Substitutions in a nanobody against the molybdopterin synthase sulfur carrier subunit

The target was the molybdopterin synthase sulfur carrier subunit from Gammaproteobacteria.

Target sequence: MIQVNYFARYRELLGSEQETLQWEPALASLRDLRERLVSRGELWAQTLGQANLMCARNQALCTLDEPLCDGDDIAFFPPVTGG

Starting nanobody, numbered sequentially rather than by an antibody scheme: EVQLVESGGGLVQPGGSLRLSCAASGAISSNTPMAWYRQAPGKGRELVAGIGSDGSTAYADSVKGRFTISRDNAKNTLYLQMNSLRPEDTAVYYCAAGFAGFSVGYVDDPSYMWNWGQGTLVTVSS

Predicted complex (target, then binder):
């Protein structure tokens, strides 16, 4: 199982703070996971489909090329605008 | 499981001092930006002070010169030294952790903090 967390406006737009997904070999990277979530529908595609989306694996910033492993804790959030 | 446990709160007279501690465990390290927030009754949480992985700090204007944030990486503990306390400093104080790799500039948005302590109450009253 993997845990996926949504922060800042993603939490508000999706109406969800977190969910648990079954890990499988097809979900080899955070990019694969993002594409799976985007495929759910227009709301998900509009929210998580932005090129400047930020992500973290196990509480550390990473890129979408980061390998995804069973048991991982994943976060998605928009770019910080405060600066 | 990651835990943040605050301590050091209490009742103190105006002009007094307190030192808050936040013991961190789990995935929190010297690379993790951390912050103190506070919440007075009926108000939202507001940033008090933050510290980044490089030791850089940020303070709310209302506490500059009175409060000092610091971190002991060997003990994995965050501190807040609070001097010259005022009644408006009365609040529950929370320790919070951001994502490793973020600068101290991210600590001023509570929606980017992934872990929070349970809080410690500070009451400043004559």
């Amino acid at each position: 199982m993997i845990q996926v967390n949504y922060f800042a406006r993603y939490r508000e737009l999706l109406g969800s703070e977190q969910e648990t997904l079954q890990w499988e070999p097809a979900l080899a990277s955070l990019r694969d996971l993002r594409e799976r979530l985007v495929s759910r529908g227009e709301l998900w595609a509009q929210t998580l489909g932005q090129a400047n989306l930020m992500c973290a694996r196990n509480q550390a910033l990473c890129t979408l090329d980061e390998p995804l492993c069973d048991g991982d804790d994943i976060a998605f959030f928009p770019p910080v605008t405060g600066g | 499981e990651v835990q943040l446990v605050e301590s050091g709160g209490g009742l103190v007279q105006p002009g007094g001092s307190l030192r808050l501690s936040c013991a961190a465990s789990g995935a929190i390290s010297s690379n993790t930006p951390m912050a103190w927030y506070r919440q007075a009754p009926g108000k939202g949480r507001e940033l008090v002070a933050g510290i980044g992985s490089d030791g850089s700090t940020a303070y709310a204007d209302s506490v500059k010169g009175r409060f000092t944030i610091s971190r002991d990486n060997a003990k994995n503990t965050l501190y807040l030294q609070m001097n010259s306390l005022r009644p408006e400093d009365t609040a529950v104080y929370y320790c919070a952790a951001g994502f490793a790799g973020f600068s101290v500039g991210y600590v001023d948005d509570p929606s980017y903090m992934w872990n929070w302590g349970q809080g410690t109450l500070v009451t400043v009253s004559s």

All structures and outcomes described here were computed predictions, not experimental measurements.

Trial 1 made the substitution W114A in the starting design, the first parent, and predicted association with the target was disfavored. W114, in the binder's CDR3 loop, had rested against target F7 and Q59. With alanine, the binder could not be placed reliably, which suggested that the broad indole ring supplied packing a methyl group could not.

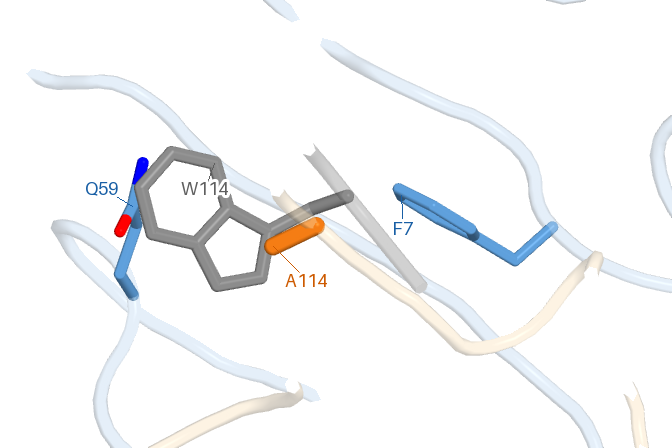
W114A is shown with target F7 and Q59, the old side chain in gray, the new one in orange and target residues in blue. These views use one predicted model apiece and draw its polar contacts as dashes; only those that persist from model to model count as bonds in the text.

In trial 2, the sequence containing G101I was predicted to bind more loosely than the parent. G101, also in CDR3, had only grazed target L61, and the variant had no dependable pose. A branched side chain may have crowded the site or strained a backbone shape that suited glycine.

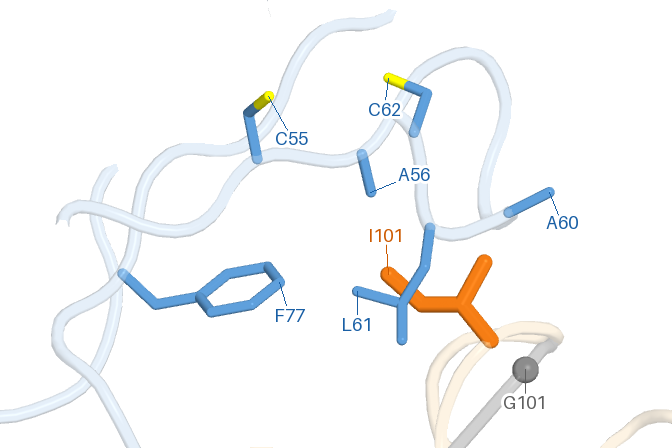
G101I is laid onto the parent's pose, with target C55, A56, A60, L61, C62 and F77.

Relative to the parent, G101R in trial 3 made the nanobody a poorer predicted binder. Glycine's faint contact with target L61 gave way to an uncertain binding arrangement. Since charged arginine and nonpolar isoleucine both did worse, the likelier problem was the loss of glycine's small size or flexibility.

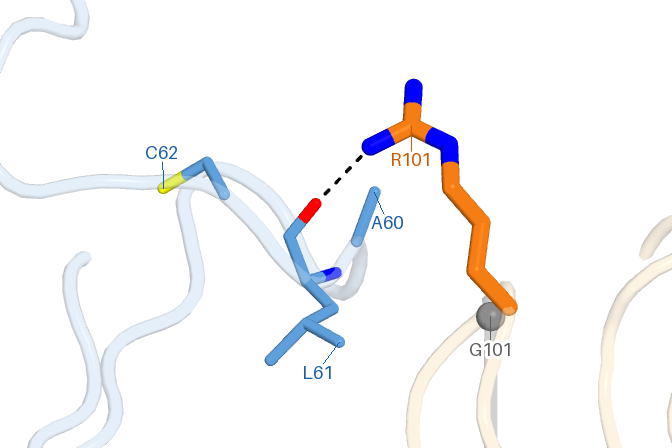
G101R is shown with target A60, L61 and C62.

The F99L variant of trial 4 was predicted to bind worse than the parent. In CDR3, F99 had nestled against target F7, A56, Q59, A75 and F77, a largely hydrophobic patch formed mostly by strands. Leucine kept the hydrophobicity but gave no reliable pose, so the size and flatness of the ring probably mattered.

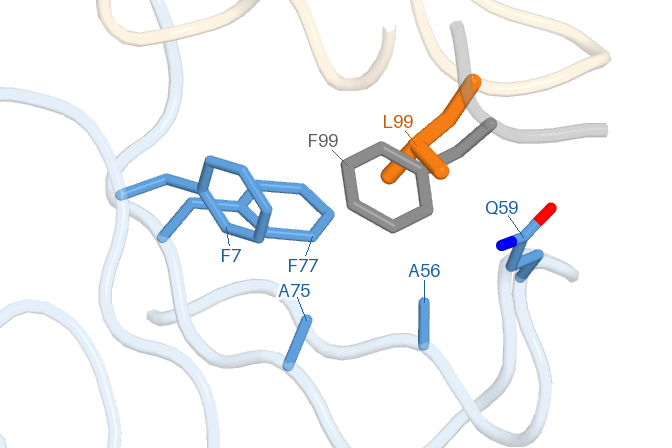
F99L is shown with target F7, A56, Q59, A75 and F77.

Trial 5 tested F99H, and the prediction was a worse binder than the parent. The packing of F99 around target F7 and F77 had no clear counterpart, because the variant's placement was uncertain. Histidine retained a flat ring, but a smaller and more polar one, presumably ill suited to this greasy surface.

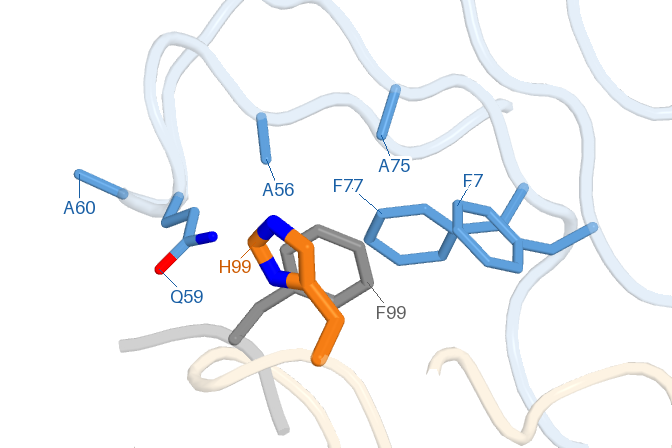
F99H is shown with target F7, A56, Q59, A60, A75 and F77.

Swapping in A100R in trial 6 left the nanobody a stronger predicted binder, and it became the parent. Binder A100 had lain against target A60 and formed backbone-to-backbone hydrogen bonds with Q59 and L61 in the same target loop. Arginine kept these and added a hydrogen bond to the backbone of target N58, while binder Y106 gained contact with target M54. The new contacts or simply the larger side chain could have helped.

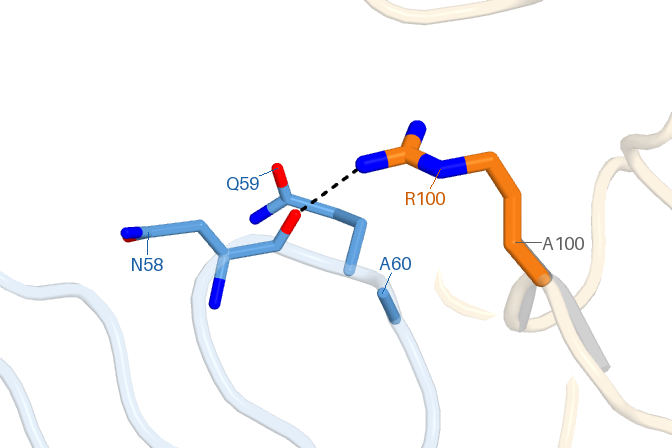
A100R is shown with target N58, Q59 and A60.

For the binder carrying R100V in trial 7, predicted association was on par with the parent, which kept its arginine. Valine preserved the backbone bonds to target Q59 and L61 and the contact with A60, but lost the bond to N58. Binder Y106 also left target M54, and binder S111 lost its backbone bond to target A8. None of the lost contacts therefore seemed essential.

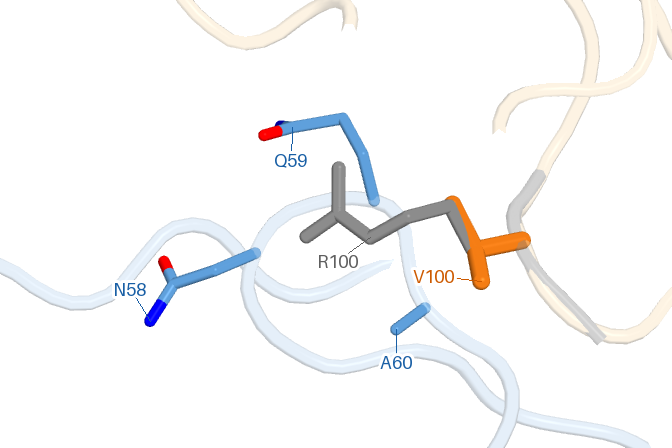
R100V is shown with target N58, Q59 and A60.

In trial 8, the sequence containing F102L was predicted to bind more tightly and became the parent. In CDR3, F102 had touched target M54, L61 and F77, whereas leucine touched only L61 and F77. Binder Y106, however, gained packing against target P79 and a hydrogen bond to the backbone of target V80. The smaller hydrophobic residue may have let the rest of the loop settle more favorably.

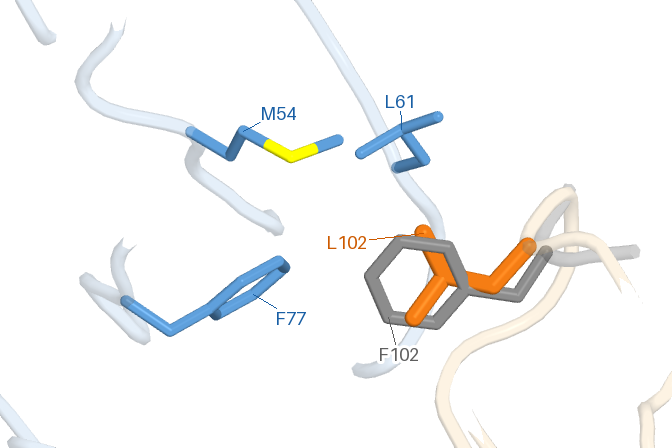
F102L is shown with target M54, L61 and F77.

Relative to this parent, L102A in trial 9 made the nanobody a far poorer predicted binder. Alanine still reached target L61 but no longer F77. Binder Y106 picked up contact with target F77, while losing its packing against M54 and its bond to V80. Position 102 apparently needed an intermediate size, with leucine filling a space that alanine could not.

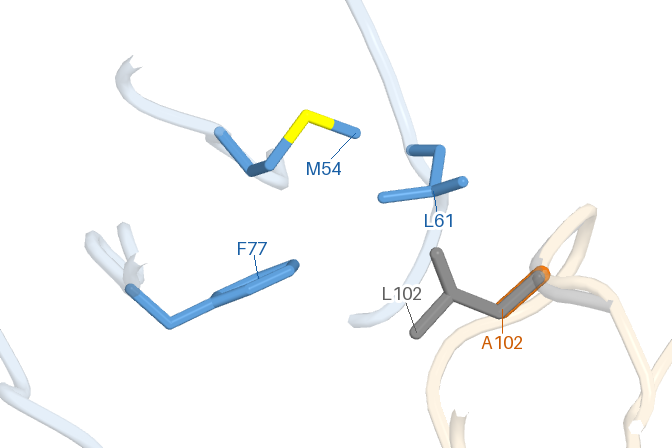
L102A is shown with target M54, L61 and F77.

The F99Y variant of trial 10 was predicted to bind far worse than the parent. Tyrosine added only a hydroxyl to the ring that had sat against target F7, A56, Q59, A75 and F77, yet no trustworthy pose emerged. The patch may have offered that polar group neither room nor a hydrogen-bonding partner.

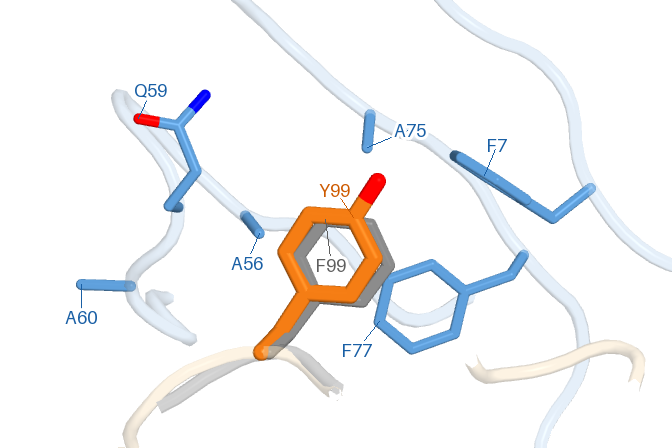
F99Y is shown with target F7, A56, Q59, A60, A75 and F77.

Trial 11 tested R100K, which was predicted to be a neutral change, and arginine stayed. In this parent, R100 no longer bonded to target N58. Both arginine and lysine lay against target A60 and paired through the backbone with Q59 and L61. Such bonds require no particular side chain, which probably explained the tolerance, although not why alanine had fared worse.

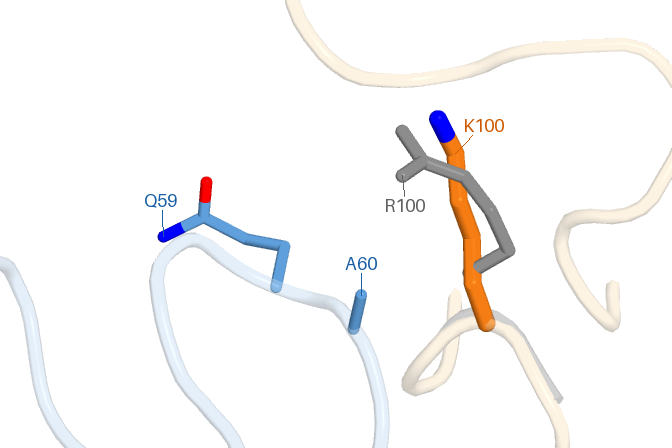
R100K is shown with target Q59 and A60.

Swapping in W114A in trial 12, now on the A100R+F102L parent, left a far weaker predicted binder. Without the tryptophan that had covered target F7 and Q59, the complex could not be modelled with confidence. The gains elsewhere in CDR3 evidently had not made this ring dispensable.

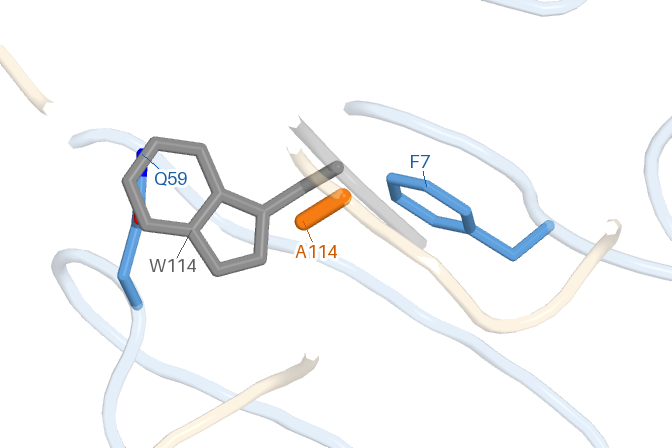
W114A is shown with target F7 and Q59.

For the binder carrying G101Q in trial 13, predicted association was disfavored relative to the parent. Glutamine, like glycine, only brushed target L61, so the contacts did not explain the loss. Taken with isoleucine and arginine, it suggested that glycine served the shape or close fit of the loop.

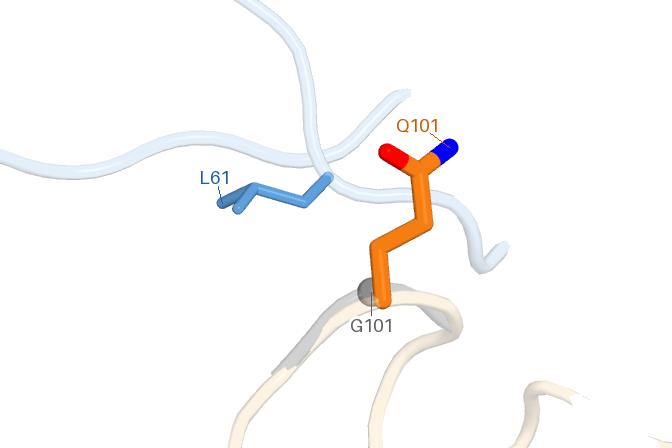
G101Q is shown with target L61.

In trial 14, the sequence containing D108L was predicted to bind more tightly and became the parent. Neither aspartate nor leucine at this CDR3 position made lasting contact with the target. Removing a negative charge or altering the loop's internal packing might have helped, but the contacts offered no explanation.

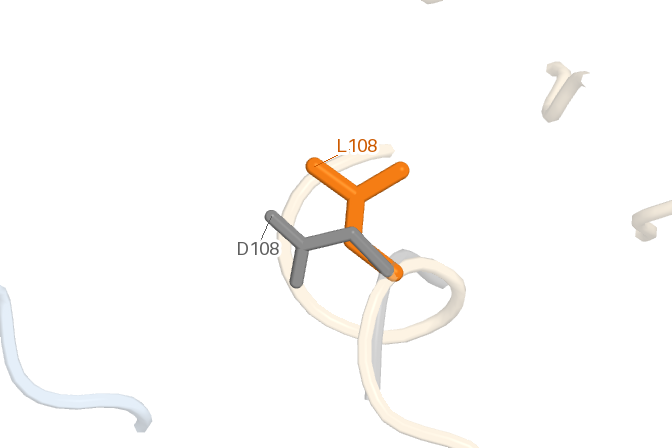
D108L is shown with no target residue near enough to be drawn.

Relative to the new parent, F99L in trial 15 made the nanobody a far poorer predicted binder. F99 had still occupied the patch around target F7 and F77, and leucine again left the pose unresolved. The preference for phenylalanine thus held in both backgrounds, probably because its ring fitted the patch closely.

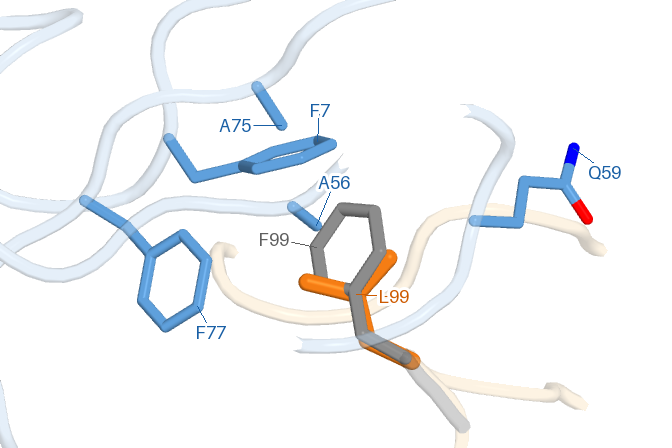
F99L is shown with target F7, A56, Q59, A75 and F77.

The W114A variant of this parent, in trial 16, was predicted to bind far worse. Here a pose was available, in which alanine kept contact with target F7 but lost Q59. Binder V2 leaned against target Q59 instead and binder N115 hydrogen-bonded to it, while binder Y106 lost target M54. The replacement contacts apparently could not make up for the missing indole.

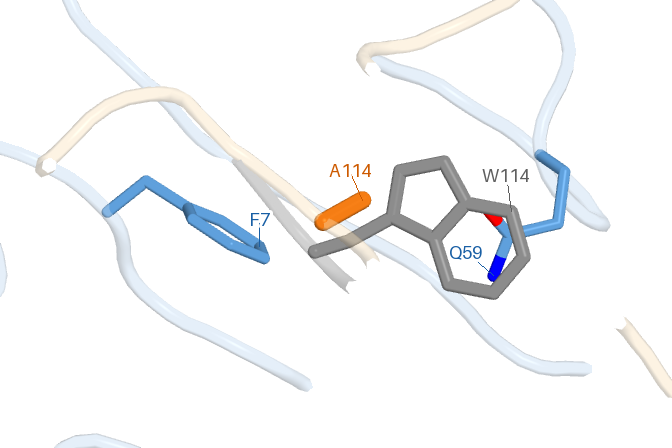
W114A is shown with target F7 and Q59.

Trial 17 tested S111I, and the prediction was a far worse binder than the parent. In CDR3, S111 had both touched target A8 and formed a backbone-to-backbone hydrogen bond with it. Isoleucine kept the contact but lost the bond, and binder Y112 stopped packing against target P78. Because R100V had lost the same bond without evident cost, the bond alone was an unlikely explanation. The bulkier, branched residue may have displaced this stretch of the loop, including Y112.

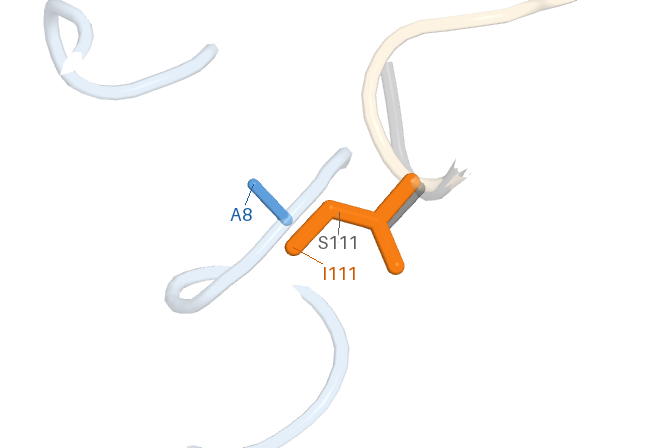
S111I is shown with target A8.

The best design overall was the parent from trial 14, carrying A100R+F102L+D108L. It was predicted to bind far better than the starting design, and its interface was modelled with confidence.

Final sequence: EVQLVESGGGLVQPGGSLRLSCAASGAISSNTPMAWYRQAPGKGRELVAGIGSDGSTAYADSVKGRFTISRDNAKNTLYLQMNSLRPEDTAVYYCAAGFRGLSVGYVLDPSYMWNWGQGTLVTVSS

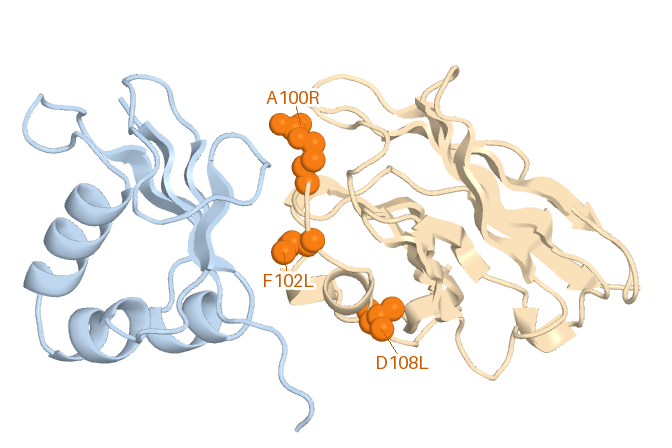
The whole final complex is shown with the target in pale blue, the binder in pale orange and the side chains of A100R+F102L+D108L as orange spheres.

Against this target, the predictions favored a CDR3 that combined hydrophobic packing with backbone hydrogen bonds. They favored phenylalanine at binder position 99 on the patch of target F7, A56, Q59, A75 and F77, tryptophan at 114 over target F7 and Q59, and a medium-sized leucine at 102 against target L61 and F77. Binder position 100 paired with the backbone of target Q59 and L61 and accepted arginine, lysine or valine about equally. Binder Y106 and Y112 packed against and hydrogen-bonded to the target loop from P78 to V80, although neither was substituted to test its importance. Small residues were preferred at binder positions 101 and 111, glycine and serine respectively, and leucine was favored over aspartate at 108 despite making no steady contact. In the binder, the predictions argued against leucine or a more polar ring at 99, alanine at 100, 102 or 114, phenylalanine at 102, and added bulk at 101 or 111.